# Shaping a minibinder against a pyocin knob domain protein

The starting design is a helical minibinder of 92 residues that lays its first two helices against a loop-rich face of the target, a pyocin knob domain-containing protein from Phocaeicola plebeius.

Target sequence: MGGLLGINPSWLRWKGVLEIEVDVNTIIEPGIYQILSSHTGNNKPPIFGLLEVYGDEKGANITVQRVTSFTTNTSVQRVKSSANNWTQWE

Starting design: SPAANHAMDMFLIDLRIGIHVSPERLLLIVKNSYKNAETDLKNMASGSQKREFKRLVNQGIKELEKKAKKDPKFKETIKVLKGIIKEVMSAQ

Here is the predicted structure of the unmutated complex.
């Protein structure tokens, strides 16, 4: 099924509600998460909603994080372009 | 007001989604969601907005009372939610 869509099936995996205390920089496993407005962990996005994570299996090289708001027609994203360097949420 | 509407959305969505996780995680979600929304929720200008907030939170409490029959650890979250209603309804 992933070949038909051109998407690795692990990127579509439902990962559930993100634990509110985790540092968002550590969320590098591809999948679909929910990030709540109650999130307290570091590097949280300026909005809350559906968190999509794309990248290498286990996030070794490139990771993309995109959050689409639950309440508005907005989204933000960022990219880890190296092991320790994230762009700003925008 | 827009700020009060946003605070209601933030809190109620967190509750609606969080009700499906473990009781320990839900308690943290509720406490932190209220910490973030508290000022704007208490500043709701209209009694009808406050009554709508109470009605929607009570729907969540009703669901949690069903869960608490099987897992009493949900009782603490019910207590906290009832306290939040009291604080919001009595504000100003």
């Amino acid at each position: 099924m992933g070949g038909l869509l051109g998407i690795n099936p692990s990127w579509l995996r439902w990962k559930g509600v993100l634990e509110i205390e985790v540092d968002v920089n550590t969320i590098i496993e591809p999948g679909i998460y929910q990030i709540l407005s109650s999130h307290t962990g570091n590097n949280k996005p300026p909005i809350f909603g559906l968190l999509e994570v794309y990248g290498d299996e286990k996030g070794a090289n490139i990771t993309v994080q995109r959050v689409t708001s639950f309440t508005t027609n907005t989204s933000v994203q960022r990219v880890k372009s190296s092991a320790n360097n994230w762009t700003q949420w925008e | 007001s827009p700020a009060a509407n946003h605070a209601m959305d933030m809190f109620l969505i967190d509750l609606r989604i969080g009700i499906h996780v473990s009781p320990e995680r839900l308690l943290l979600i509720v406490k932190n969601s209220y910490k973030n929304a508290e000022t704007d929720l208490k500043n709701m200008a209209s009694g009808s907005q406050k009554r709508e907030f109470k009605r929607l939170v009570n729907q969540g409490i009703k669901e949690l009372e069903k869960k608490a029959k099987k897992d009493p650890k949900f009782k603490e979250t019910i207590k906290v939610l009832k306290g939040i209603i009291k604080e919001v309804m009595s504000a100003q």

In helix 1, binder I13 rests against target F48 and F70, binder I17 meets target Q34, L36 and F70, and binder D14 hydrogen-bonds to target S37 and S38. Helix 2 runs from binder R25, beside target V17 and E19, to binder N36, which hydrogen-bonds to the backbone of target S37.

All structures and binding changes here come from a computer model assessing predicted interfaces, and none is measured. Every mutation is in the binder, and each variant is compared with its parent, the best design so far.

## M10D+I17M+S33Y

What happens with M10D+I17M+S33Y? Predicted affinity falls sharply, and the model cannot place the binder reliably. In the parent, M10 lies against target S37 and F48, I17 sits in a largely hydrophobic patch, and S33 grazes target S37 and S38. A charge beside an aromatic ring, a reshaped hydrophobic contact or a bulky tyrosine could each be responsible.

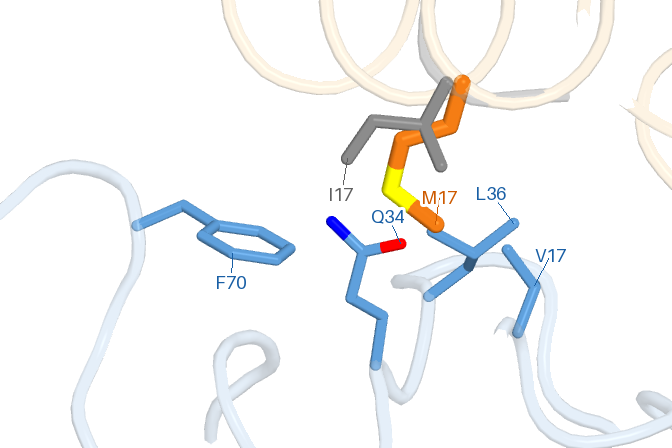
I17M laid onto the parent's pose near target V17, Q34, L36 and F70, with the old side chain gray, the new one orange and target residues blue. Dashes in these pictures mark polar contacts in a single prediction; the text counts only contacts that most of the models share.

## D14M+V21M+N32T

How does D14M+V21M+N32T fare? The predicted effect is strongly negative, with no dependable binding arrangement. Methionine cannot reproduce the hydrogen bonds from D14 to target S37 and S38, which makes it a plausible cause. However, the loop residue V21 also touched target V17, and N32 met target I20, S38 and T40, so the blame cannot be assigned.

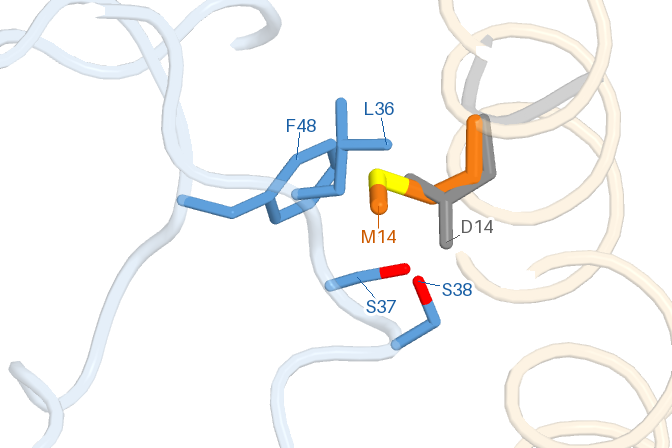
D14M laid onto the parent's pose, with target L36, S37, S38 and F48.

## L28K

What does L28K do? Predicted affinity rises. The leucine in helix 2 only brushed target I20 and E21, whereas lysine forms a salt bridge with E21. A long, positive side chain seems to make use of an acidic neighbor that leucine could not pair with. This variant becomes the parent.

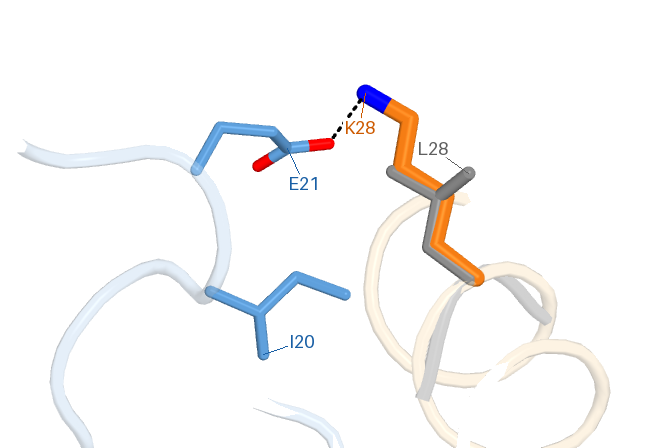
L28K beside target I20 and E21.

## N32D

What follows from N32D? Predicted affinity drops steeply, and the binder's position becomes uncertain. Asparagine sat against target I20, S38 and T40. Aspartate is almost the same size, so the likely problem is chemical: it loses a hydrogen-bond donor and brings a negative charge to a site with no positive partner among those neighbors.

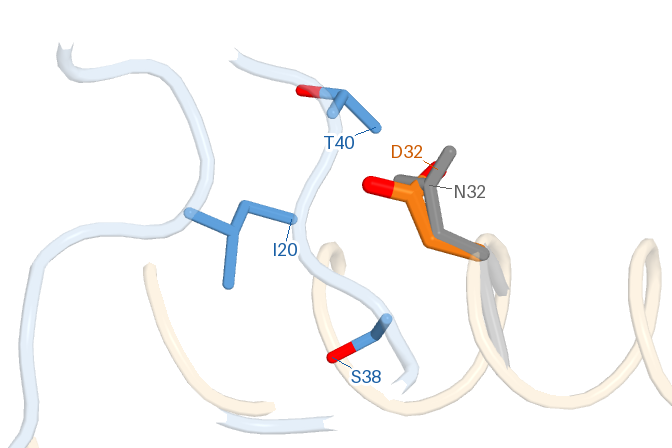
N32D laid onto the parent's pose, with target I20, S38 and T40.

## D14T

How does the design respond to D14T? The predicted effect is heavily negative, and no trustworthy complex emerges. The aspartate in helix 1 hydrogen-bonds to both the backbone and the side chains of target S37 and S38. Threonine is polar too, but its shorter reach and lone hydroxyl probably cannot replace a carboxylate.

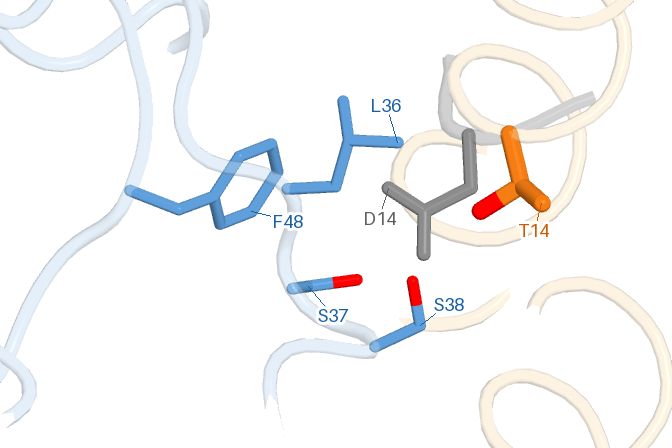
D14T laid onto the parent's pose, with target L36, S37, S38 and F48.

## I29A

Where does I29A leave the design? Predicted affinity is much lower, and the model no longer settles on a pose. I29 extends from helix 2 to target L36, a leucine also contacted by binder I17. Cutting it back to a methyl group plausibly leaves a gap in this hydrophobic cluster.

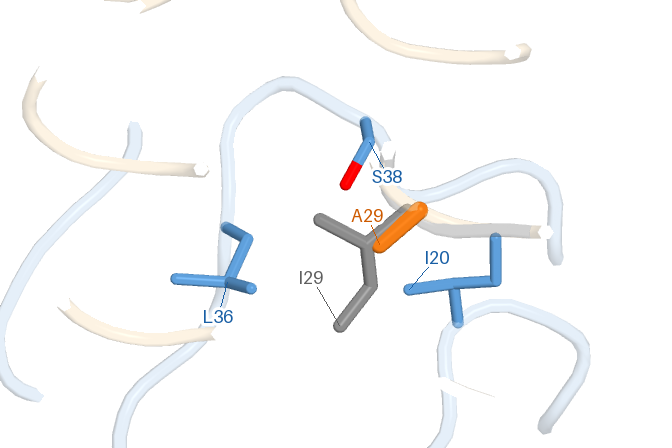
I29A laid onto the parent's pose, with target I20, L36 and S38.

## R25K

What is the effect of R25K? Predicted affinity falls a long way, with the docking left in doubt. Arginine hydrogen-bonds to the backbone of target V17 and lies along target E19. Lysine preserves the charge, so the loss suggests that the reach and broad hydrogen-bonding geometry of the guanidinium group matter here.

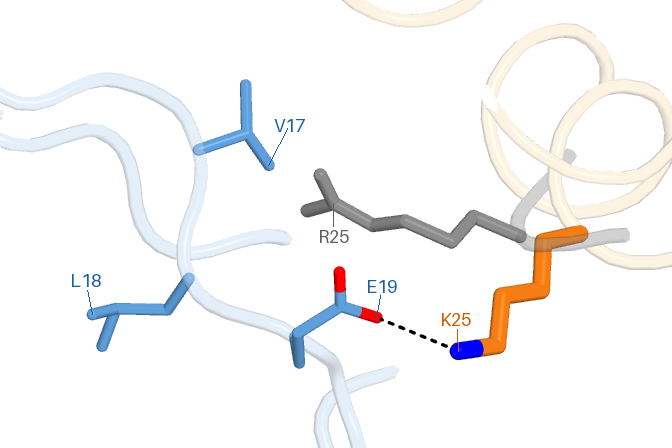
R25K near target V17, L18 and E19.

## S33Q

What comes of S33Q? The predicted effect is large and negative. Serine made only glancing contact with target S37 and S38, while glutamine hydrogen-bonds to S37 and presses against S38. Its neighbors pay for this: binder D14 no longer nestles against S37, N32 loses S38, and N36 loses its hydrogen bond to the S37 backbone. The larger side chain appears to crowd the loop, so a new hydrogen bond can come with a net loss.

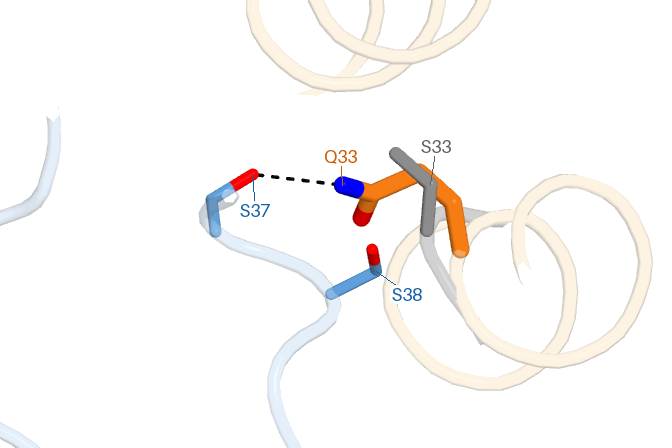
S33Q beside target S37 and S38.

## D14Q

What does the model make of D14Q? Predicted affinity plunges, and the binder has no well-defined placement. Glutamine can form hydrogen bonds, but it is longer than aspartate and neutral. Together with the threonine result, this suggests that target S37 and S38 need more than just a polar partner.

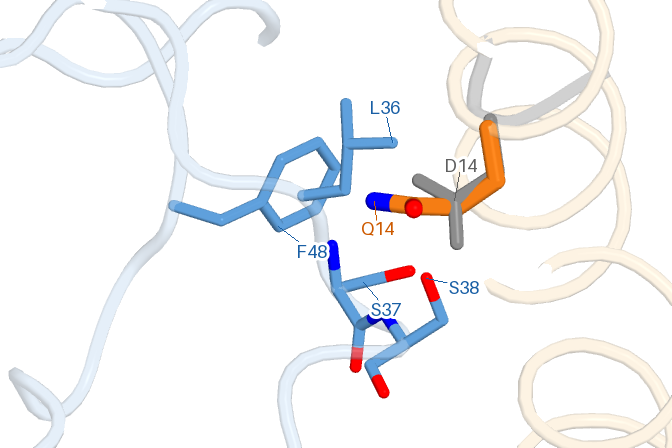
D14Q laid onto the parent's pose, with target L36, S37, S38 and F48.

## S33A

How does S33A turn out? The predicted effect is positive. Like serine, alanine only skims target S37 and S38, and the gains appear in helix 1. Contacts from the starting design that the parent lacked now return: binder D9 with target T71, D14 with target L36, and the M10 backbone hydrogen bond to target S37. A small, helix-favoring residue may let the binder seat more closely. S33A joins L28K in the parent.

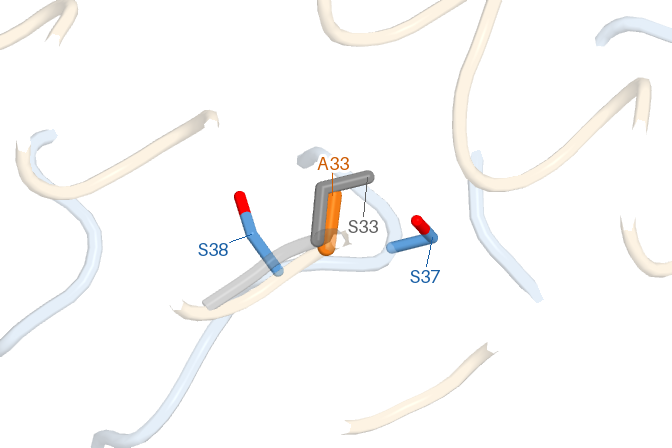
S33A beside target S37 and S38.

## D9G+D14E+N32T

What results from D9G+D14E+N32T? Predicted affinity falls drastically, and the model finds no convincing fit. Glycine removes the side chain that touched target T71 and may loosen helix 1. Glutamate keeps the charge of D14 but lengthens its reach toward target S37 and S38, while threonine puts a branched residue by target I20, S38 and T40. The other substitutions at position 14 make D14E a suspect, though it is not tested alone.

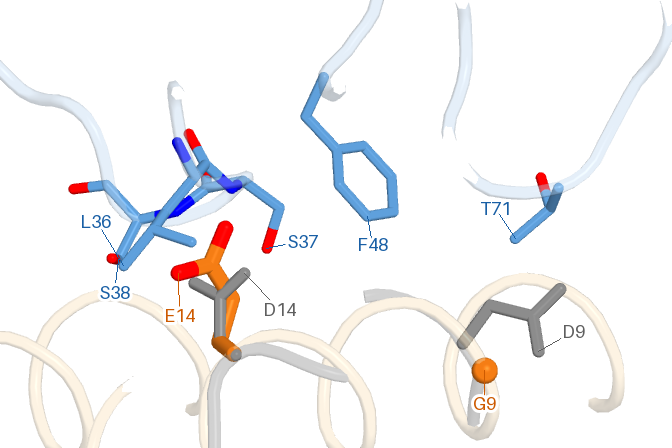
D14E and D9G laid onto the parent's pose, with target L36, S37, S38, F48 and T71.

## N32Q

What about N32Q? Predicted affinity falls. Glutamine keeps the contacts with target S38 and T40 but loses target I20, while binder R25 gains a hydrogen bond to the backbone of target L18. The longer amide may fit less neatly in this parent, although it is tolerated much better than aspartate was.

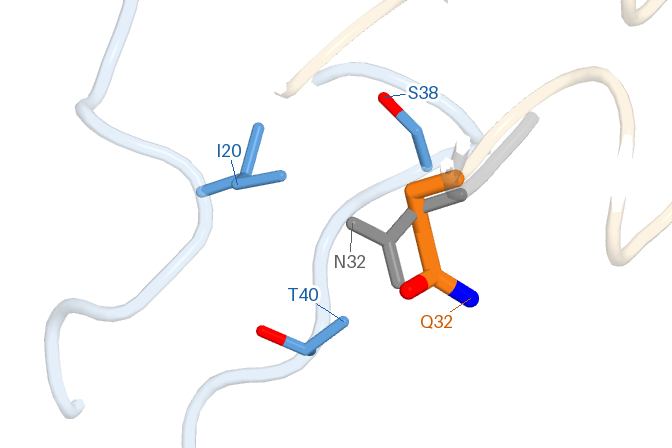
N32Q among target I20, S38 and T40.

## M10A

How does M10A compare with the parent? Predicted affinity is essentially unchanged. Alanine gives up methionine's snug contact with target S37, yet still touches target F48 and keeps the backbone hydrogen bond to S37. The long side chain seems to add little overall, and the parent stays as it is.

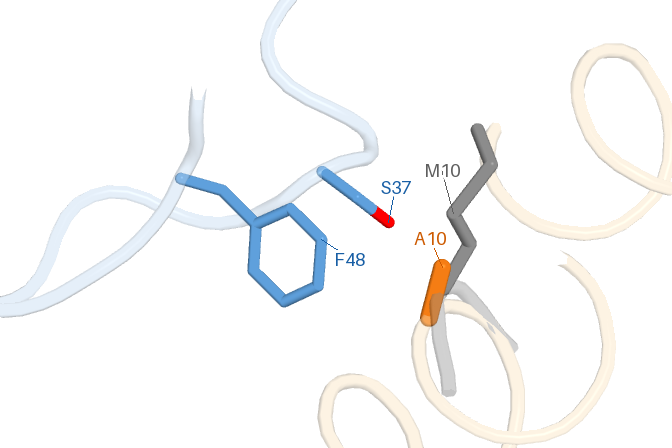
M10A near target S37 and F48.

## Q92N

What happens with Q92N? The predicted effect is neutral. This is the binder's last residue, and neither amide makes lasting contact with the target, so there is little for the mutation to alter. It is not carried forward.

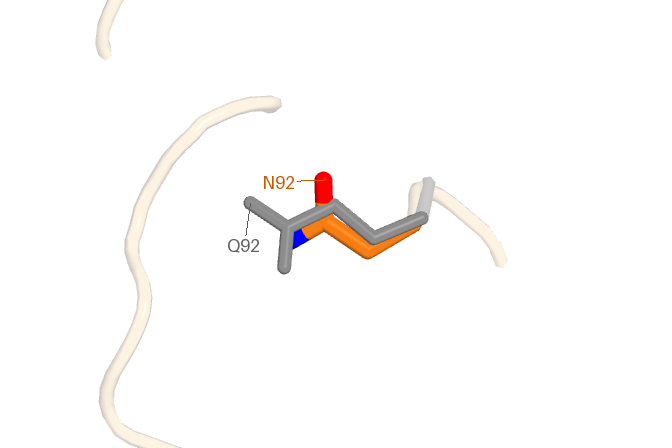
Q92N, with no target residue close enough to be drawn.

## D9Q+M10A+N32Q

How does D9Q+M10A+N32Q fare? Predicted affinity rises, and all three mutations enter the parent. Q9 touches target T71, as aspartate did. A10 retains target F48 but loses S37, including the backbone hydrogen bond. Q32 now reaches target I20 as well as S38 and T40, and binder R25 again adds the hydrogen bond to the L18 backbone.

Alone, M10A was neutral and N32Q was unfavorable. Removing the charge at position 9 may help, or the mutations may jointly permit a different seating. Without D9Q on its own, these possibilities cannot be separated.

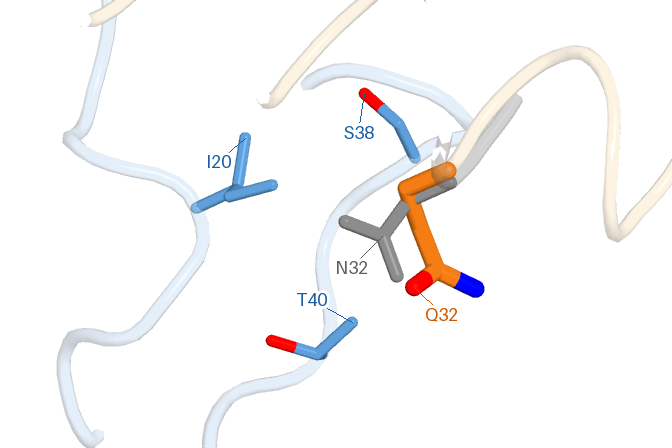
N32Q with target I20, S38 and T40.

## A10M

What does A10M do in this parent? The predicted effect is negative. Methionine regains contact with target S37 and keeps F48, so the contacts alone do not explain the decline. The comparison does show that alanine is preferred alongside Q9 and Q32, although the two residues were about equal earlier. A side chain's value can depend on the rest of the design.

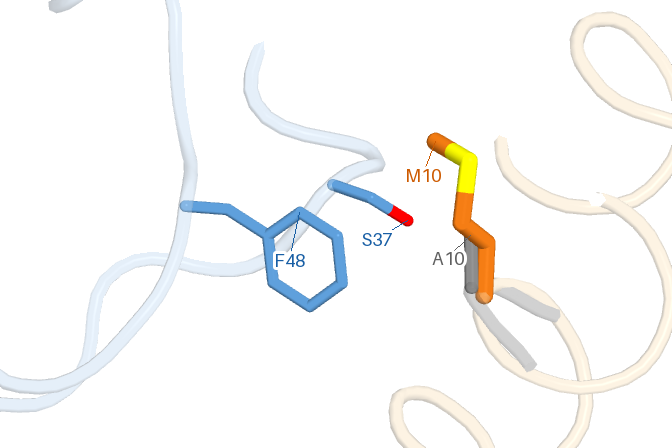
A10M near target S37 and F48.

## H6Q+K28L+S48A

Where does H6Q+K28L+S48A lead? Predicted affinity holds about level, and the parent is retained. Q6 loses histidine's faint contact with target F48 and T71. L28 gives up the salt bridge to target E21 and only grazes I20, while binder position 48, in helix 3, has no persistent target contact either way. The salt bridge may matter less now, or the other mutations may offset its loss.

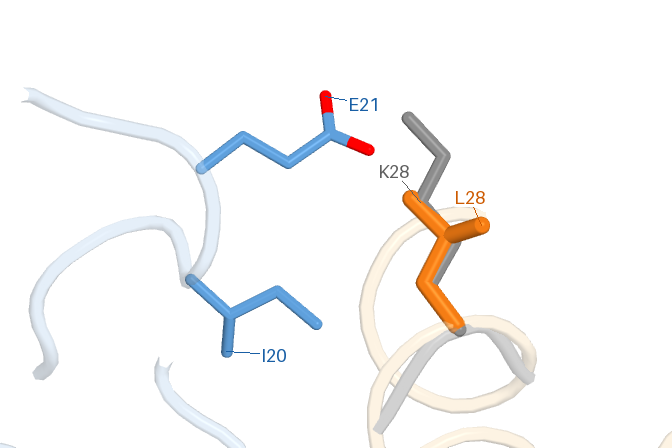
K28L beside target I20 and E21.

## What this target wants from a binder

The best design carries D9Q+M10A+L28K+N32Q+S33A. Its predicted affinity is far above that of the starting design, and its interface is modelled with confidence.

Final design: SPAANHAMQAFLIDLRIGIHVSPERLLKIVKQAYKNAETDLKNMASGSQKREFKRLVNQGIKELEKKAKKDPKFKETIKVLKGIIKEVMSAQ

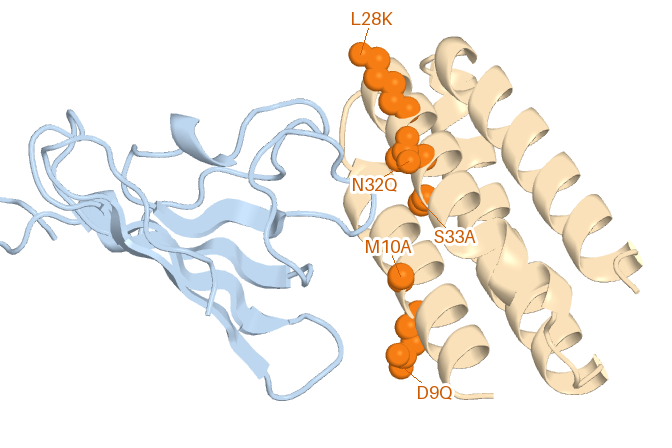
The final complex, with the target pale blue, the binder pale orange and the side chains that differ from the start shown as orange spheres.

The predictions favor an aspartate at binder position 14, hydrogen-bonded to target S37 and S38, and an arginine at 25, reaching the backbone of target V17 and L18. They also favor hydrophobic bulk at 29 against target L36. Binder I13, I17 and V21 cover target F48, F70, L36 and V17 between them, and N36 bonds to the S37 backbone, though none of these binder residues is tested alone.

Around this core, the preference is for a small residue at 33, ideally alanine, and a neutral amide at 32. Glutamine at 32 is favored in combination with Q9 and A10, which face target T71 and F48. Lysine at 28 pairs usefully with target E21, but may be dispensable in some backgrounds.

The predictions argue against replacing D14, exchanging R25 for lysine, shrinking I29 to alanine, placing a negative charge at 32 or adding bulk at 33. Above all, they favor leaving the target's S37–S38 loop enough room to keep its hydrogen bonds with the binder.